# Tuning a nanobody against an acyl carrier protein

The target is acyl carrier protein from a Rhodospirillaceae bacterium.

Target sequence: MATGTDHQPSPDTFAALYEVIGGFNKTGTVLTPGTRFSEDLNFDSLVVMEFVAEVEDRFDISVPLNLLPDIATIADFAVALEKIVAEDRR

Starting nanobody: EVQLVESGGGLVQAGGSLRLFCAASGFTISGYSVAWLRQAPGKRREWVALISRGGRTLYADSVKDRFTISRDNAKNTVSLQMNSLKPEDTAIYFCARRITVSEYLWGQGTQVTVSS

This is the structural model for those sequences.
Amino acid sequence: MATGTDHQPSPDTFAALYEVIGGFNKTGTVLTPGTRFSEDLNFDSLVVMEFVAEVEDRFDISVPLNLLPDIATIADFAVALEKIVAEDRR
Amino acid sequence: EVQLVESGGGLVQAGGSLRLFCAASGFTISGYSVAWLRQAPGKRREWVALISRGGRTLYADSVKDRFTISRDNAKNTVSLQMNSLKPEDTAIYFCARRITVSEYLWGQGTQVTVSS
């Protein structure tokens, strides 16, 4: 469970991300918060864009694409995702 | 058989417009995310635009606000409206859809040439 008001990704956010990533997990890697999109999952730019589109559909949000260079791990994306959802794109 | 076929390419002056079409056969196009990519001479193929199964659209920064991707489920096609074309948009344009987690179905490509 979340601990107070600190922004930490919830287990529900990770579970949702793992479901979406599962459709793109060509290496069969076990998914953890520290799993890296490029190095561990071998995502190229097209796979990343398809993944982002599926996340947008699932969470009904718009993901600013300029955030993607700063995201290396699933945890990084989960943090960004919860921030986007909470801010409702302000 | 499962195929994608691009059409609509041609020669156009800078500032002009073209509409590309990606026709699917052997599968229902709305069941898949479909992307447009392009490859200029001597360069790597780069992503341009994508439409998701749910109809969400994504664009590369270099084409945002100039290109529009759309899907016509009745015609089983995806199209790319390209406005305000620049010489740097000159490339072979391909549409693609995923087959497996690591494999994509590609069309043959359609040439777009933008003259100054």

Every structure and binding outcome here comes from computation, not measurement.

## Mutant 1

With p.Ser52Glu/p.Arg98Gly, predicted binding deteriorates relative to the starting nanobody, our template until something beats it. The binder's Ser52 hydrogen-bonds to target Asp57, while its Arg98 lies against target Phe24 and forms a salt bridge with Glu50. The mutant cannot be placed reliably, but glycine cannot make that bridge, and glutamate probably repels Asp57.

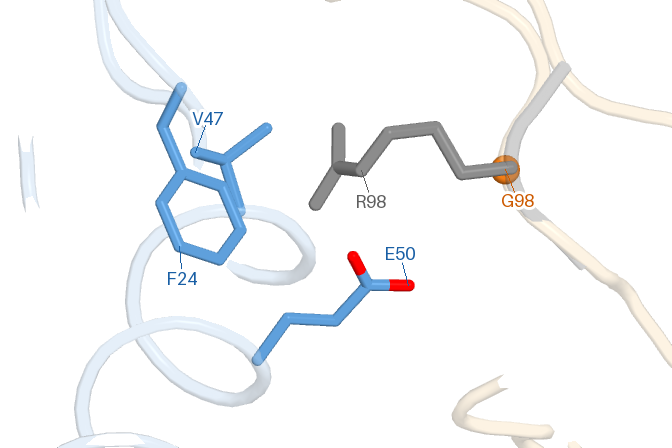
The p.Arg98Gly change overlaid on the template's pose, with the old side chain gray, the new residue orange, and target Phe24, Val47 and Glu50 blue. The close-ups each come from a single predicted structure, whose polar contacts are dashed; the discussion ignores those that don't recur across predictions.

## Mutant 2

The prediction flags p.Leu50Met/p.Arg56Tyr for a large affinity loss. The template's Arg56 forms salt bridges with target Asp57 and Asp60 and hydrogen-bonds to the backbone of Glu56 and Ile61. Its Leu50 rests on target Met49 and Glu50. No dependable pose emerges, though losing the arginine's charge is a plausible cause.

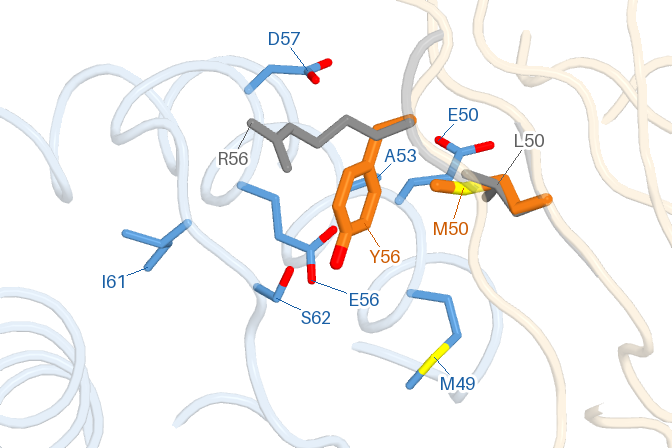
Changes p.Leu50Met/p.Arg56Tyr on the template's pose, near target Met49, Glu56 and Asp57.

## Mutant 3

In the p.Ser52Glu/p.Arg53Ser mutant, modelled binding is far weaker than in the template. Binder Arg53 normally pairs with target Glu54, close to where binder Ser52 meets target Asp57. The new geometry is uncertain, but removing a positive charge and adding a negative one likely suits this acidic patch poorly.

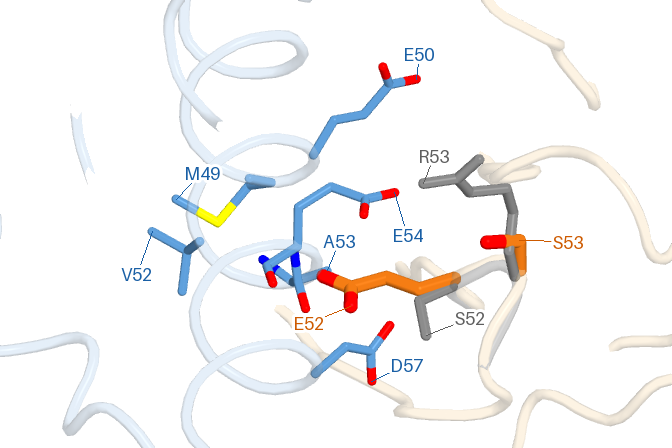
Changes p.Ser52Glu/p.Arg53Ser on the template's pose, near target Ala53, Glu54 and Asp57.

## Mutant 4

Following p.Leu50Glu/p.Arg53Ile, the nanobody is predicted to bind much more weakly. Without a trustworthy pose, we can only infer why. Isoleucine cannot keep the salt bridge to target Glu54, and glutamate puts a charge where leucine covered target Met49 and the already negative Glu50.

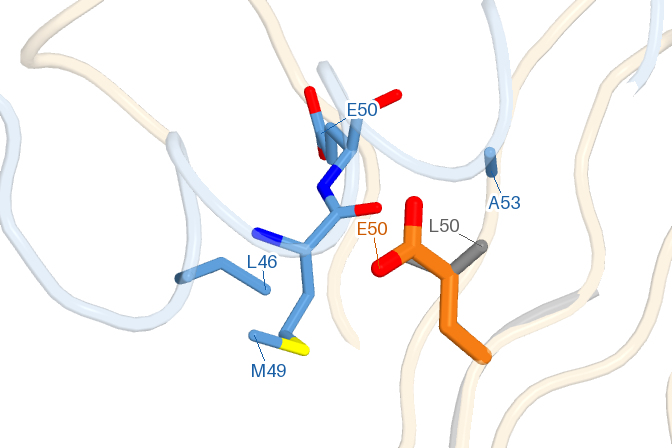
The p.Leu50Glu change on the template's pose, near target Leu46, Met49 and Glu50.

## Mutant 5

The p.Ala35Asp/p.Arg56Tyr mutant may well bind far less tightly than the template, according to the prediction. Binder Ala35 only grazes target Leu46, a greasy neighbour for an aspartate, and tyrosine again removes the charge of binder Arg56. Either could hurt, and the modelled complex is too uncertain to tell.

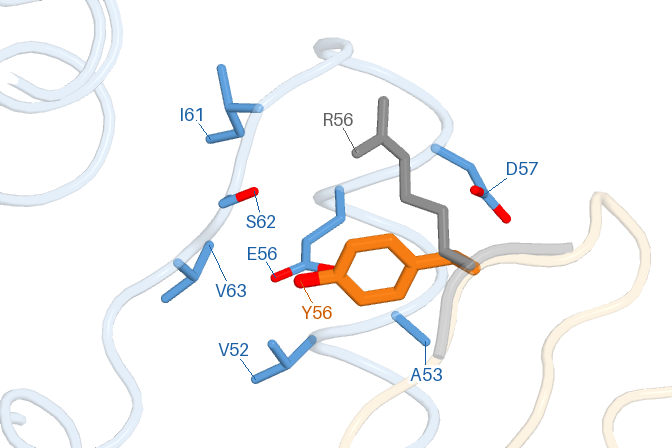
The p.Arg56Tyr change on the template's pose, near target Glu56, Asp57 and Ile61.

## Mutant 6

With p.Arg56Tyr/p.Tyr104Trp, the computed association deteriorates sharply, leaving no convincing pose. The template's Tyr104 lies across target Leu46, Val47 and Glu50, where tryptophan might be too bulky. However, every mutant carrying p.Arg56Tyr has fared badly, which casts suspicion on that change without isolating it.

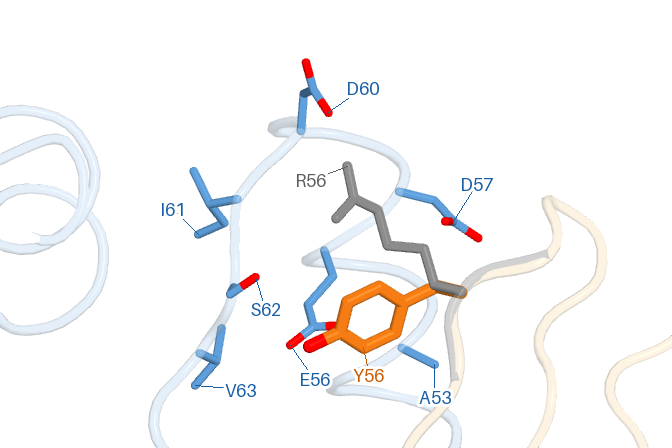
The p.Arg56Tyr change on the template's pose, near target Asp57, Asp60 and Ile61.

## Mutant 7

For p.Leu50Asn/p.Ser102Leu, the forecast is a steep drop in affinity. Asparagine offers a polar amide where leucine met target Met49, while the new leucine replaces a small polar neighbour of target Lys26. Both could be mismatches, though the mutant's placement is unresolved.

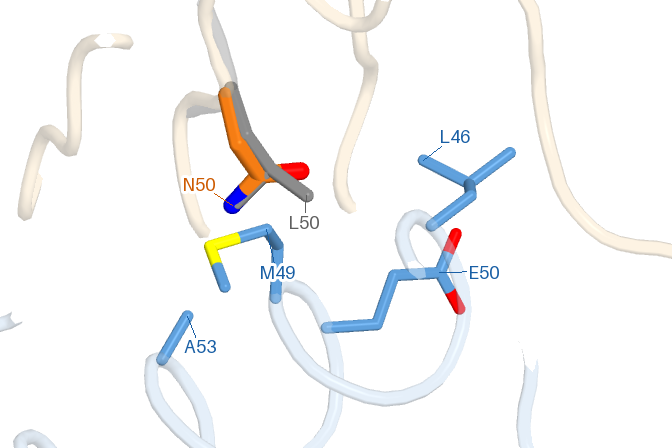
The p.Leu50Asn change on the template's pose, near target Met49, Glu50 and Ala53.

## Mutant 8

In the p.Gly54Lys/p.Leu58Tyr mutant, predicted binding is far stronger than in the template. Binder Gly54 hardly reached target Asp57, whereas Lys54 rests against it and makes hydrogen bonds involving both backbones.

Binder Tyr58 keeps leucine's contacts with target Met49 and Ala53, and trades Val52 and Leu65 for packing and a hydrogen bond with Glu56. A ring with a polar tip seems suited to this border between greasy and acidic surfaces. The credit cannot be divided, and both changes enter the new template.

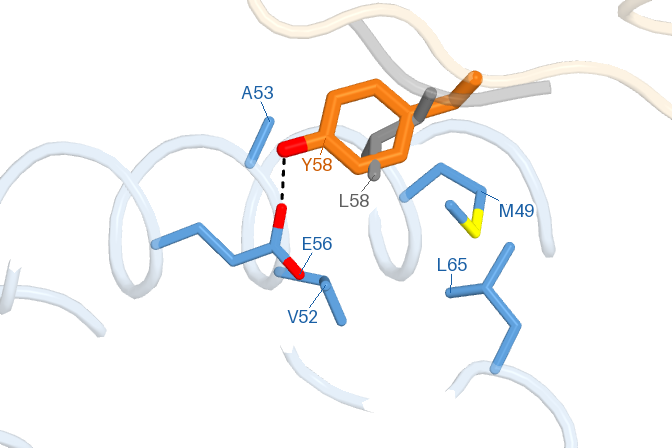
The p.Leu58Tyr change among target Met49, Val52, Ala53, Glu56 and Leu65.

## Mutant 9

Following p.Arg56Gly/p.Tyr58Pro, the nanobody is expected to bind far more weakly, and no clear pose forms. Glycine cannot bridge to target Asp57 and Asp60. Proline lacks the hydroxyl that tyrosine offered target Glu56, and may also distort the binder's backbone.

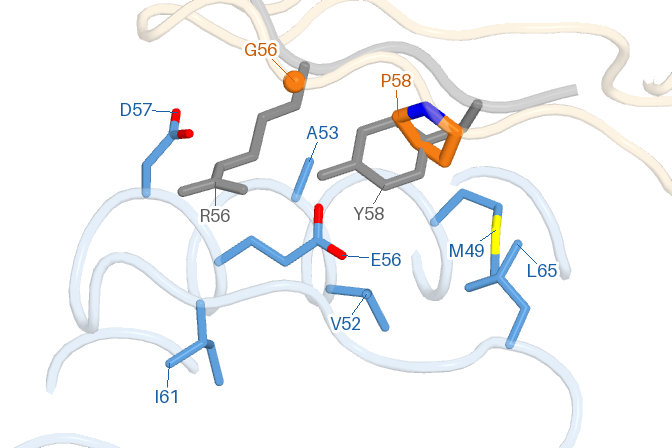
Changes p.Arg56Gly/p.Tyr58Pro with target Met49, Glu56, Asp57 and Ile61.

## Mutant 10

Judging by the model, p.Arg53Ser/p.Arg98Thr may well bind much less tightly than the template. These binder arginines pair with target Glu54 and Glu50, respectively. The new contacts cannot be read with confidence, but short, neutral side chains would forfeit both salt bridges.

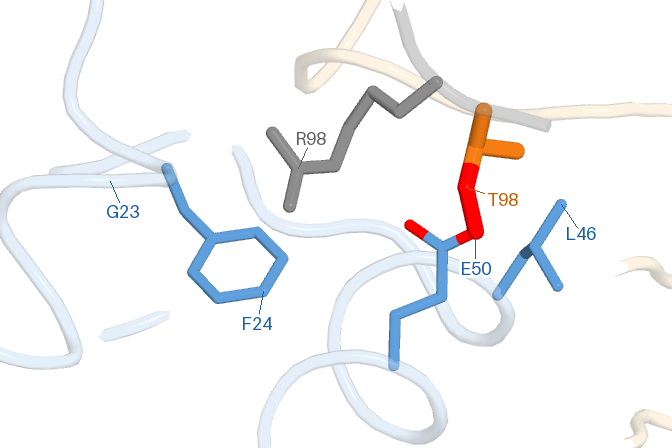
The p.Arg98Thr change with target Gly23, Phe24 and Glu50.

## Mutant 11

With p.Arg98Lys/p.Ser102Glu, predicted binding deteriorates. Binder Lys98 still touches target Phe24 and hydrogen-bonds to the Gly23 backbone, but the salt bridge to Glu50 disappears. Arginine's broad tip may be better at spanning these partners. Binder Glu102 leans on target Lys26 as serine did, without forming a compensating salt bridge.

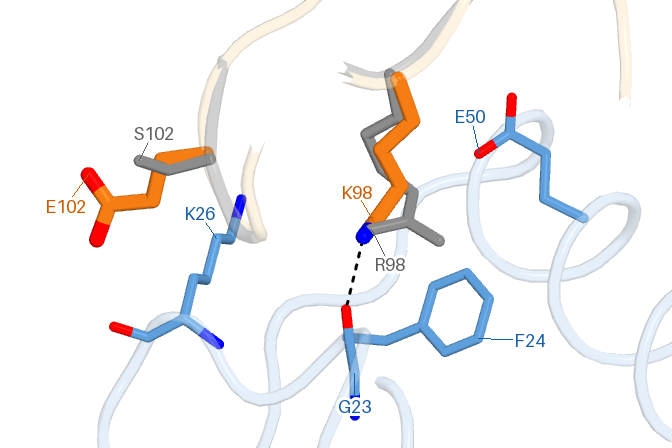
Changes p.Arg98Lys/p.Ser102Glu with target Gly23, Phe24, Lys26 and Glu50.

## Mutant 12

The model flags p.Arg53Ser/p.Val101Ile for a major affinity loss. Binder Ser53 loses the bridge to target Glu54 and only brushes Asp57, and binder Lys54 loses a backbone hydrogen bond to that aspartate. Binder Ile101 keeps target Phe24, Asn25 and Lys26 but lets go of Gly23. The thinner polar network is a likely contributor.

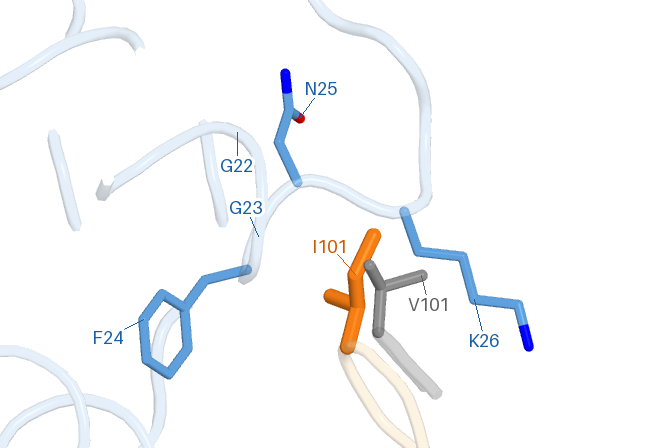
The p.Val101Ile change beside target Gly22 through Lys26.

## Mutant 13

In the p.Tyr58Trp/p.Ser102Gln mutant, computed binding is far weaker than in the template. Yet binder Trp58 keeps tyrosine's partners and adds target Leu65, while binder Gln102 hydrogen-bonds to the backbone of target Phe24 and Leu41.

These local contacts don't explain the result. The cost may lie elsewhere: binder Arg98 loses its bridge to target Glu50, and binder Arg56 its hydrogen bond to the target's Glu56 backbone.

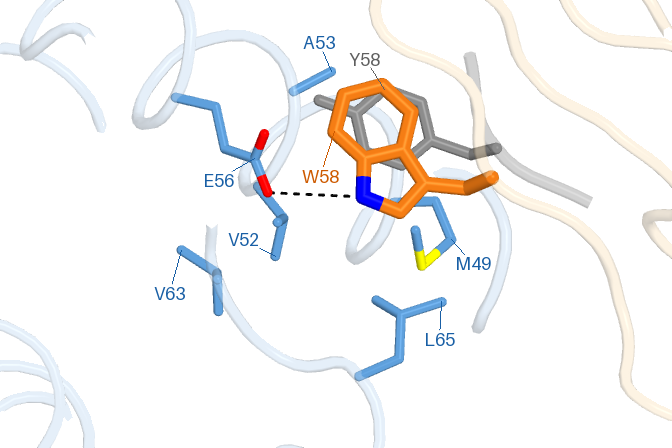
The p.Tyr58Trp change among target Met49, Ala53, Glu56 and Leu65.

## Mutant 14

Following p.Ala35Met/p.Arg53Tyr, the modelled nanobody binds much more weakly. Binder Tyr53 rests on target Asp57 but gives up the Glu54 salt bridge. Binder Met35 reaches target Leu46 and Glu50, while the binder's Trp47, Leu50 and Val101 lose touch with target Ser45, Met49 and Phe24, respectively. Added bulk may be shifting the fit.

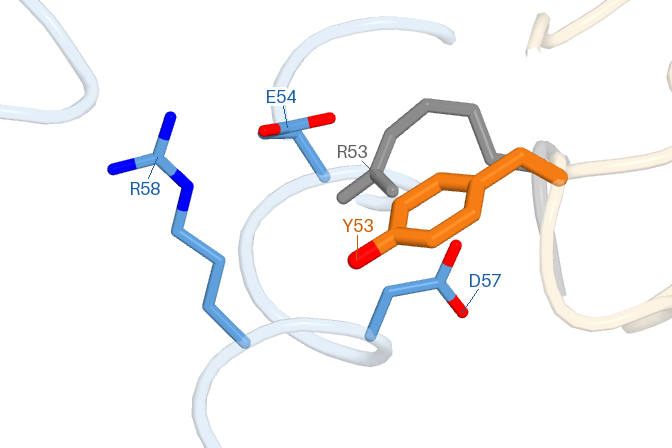
The p.Arg53Tyr change beside target Glu54, Asp57 and Arg58.

## Mutant 15

The prediction suggests p.Ser52Arg/p.Arg56Val may well bind far less tightly than the template, and yields no reliable arrangement. Both original residues engage target Asp57. Position 52 may lack room for arginine, and valine cannot form salt bridges, so relocating a positive charge seems a poor substitute for keeping it.

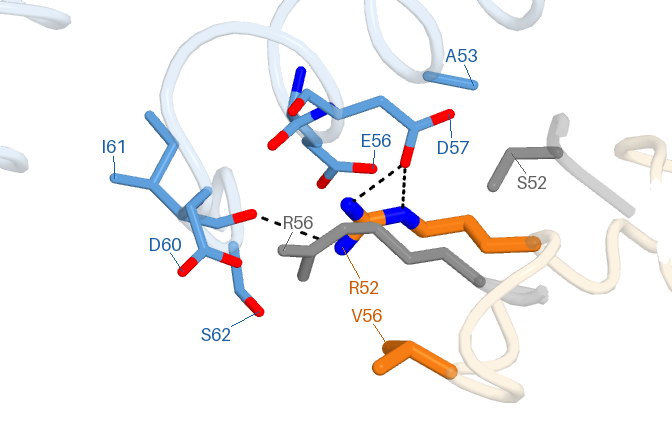
Changes p.Ser52Arg/p.Arg56Val with target Glu56, Asp57 and Asp60.

## Mutant 16

With p.Arg53Lys/p.Val101Pro, the predicted association improves. Binder Lys53 keeps the bridge to target Glu54 and the backbone hydrogen bond to Asp57, while avoiding arginine's close approach to the positive target Arg58. Binder Pro101 covers target Gly23 through Lys26, as valine did.

Elsewhere, binder Trp47 gains a hydrogen bond to target Ser45, and binder Arg56 loses one to target Glu56. Less repulsion or a stiffer loop could explain the gain. Both changes join the template.

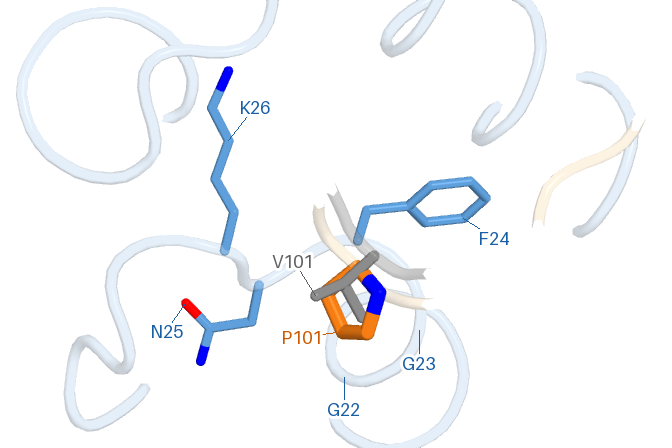
The p.Val101Pro change beside target Gly22 through Lys26.

## Mutant 17

For p.Lys53Arg/p.Pro101Lys, the model signals a large affinity loss. The restored binder Arg53 keeps lysine's partners. Binder Lys101 hydrogen-bonds to the backbone of target Gly22 and Gly23 but no longer covers Asn25, and binder Trp47 loses its bond to target Ser45. Other hydrogen bonds appear, so the contacts give no clear explanation, though proline's shape may matter.

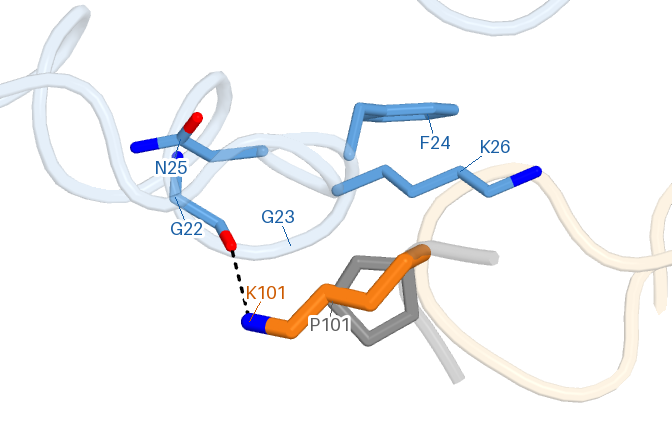
The p.Pro101Lys change beside target Gly22 through Lys26.

## Mutant 18

In the p.Ser52Gly/p.Tyr58Pro mutant, expected binding is far weaker than in the template. The pose is uncertain, but the changes remove the hydroxyls that engage target Asp57 and Glu56, along with the ring covering Met49 and Ala53. Both substitutions could also unsettle the binder's backbone.

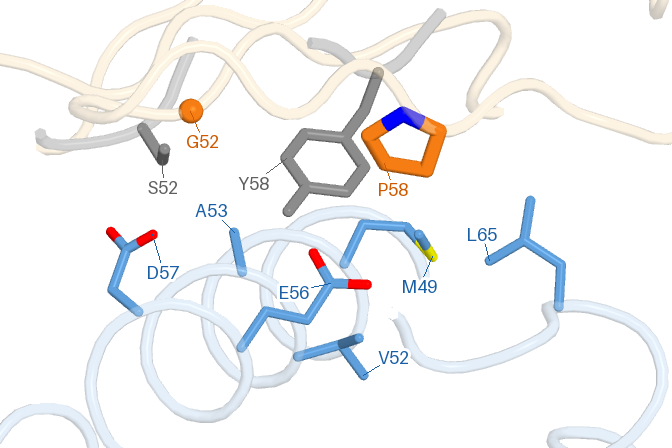
Changes p.Ser52Gly/p.Tyr58Pro with target Met49, Ala53, Glu56 and Asp57.

## What this target wants

The best design is mutant 16, carrying p.Arg53Lys/p.Gly54Lys/p.Leu58Tyr/p.Val101Pro. It has a confidently modelled interface and is predicted to bind far better than the start.

Final sequence: EVQLVESGGGLVQAGGSLRLFCAASGFTISGYSVAWLRQAPGKRREWVALISKKGRTYYADSVKDRFTISRDNAKNTVSLQMNSLKPEDTAIYFCARRITPSEYLWGQGTQVTVSS

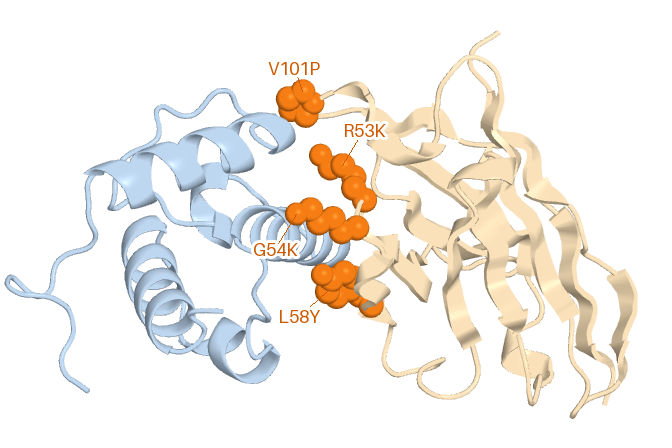
The final complex, with the target pale blue, the binder pale orange and side chains that differ from the start as orange spheres.

The predictions favor a positive CDR2 loop facing the target's acidic Glu54, Asp57 and Asp60: lysines at binder positions 53 and 54, arginine at 56, and a small hydrogen-bonding serine at 52. In CDR3, they favor Arg98 bridging to target Glu50 and a compact Pro101 against target Gly23 through Lys26.

The binder's Leu37, Trp47, Leu50, Tyr58 and Tyr104 supply hydrophobic cover for target Leu46 and Met49, with the tyrosines also hydrogen-bonding to target Glu56 and Glu50.

Because the changes come in pairs, individual preferences remain inferences. Still, the predictions disfavor neutral residues at binder positions 53, 56 and 98, polar ones at 50, large charged ones at 52, and proline at 58. They also disfavor gaining new contacts at the expense of established salt bridges.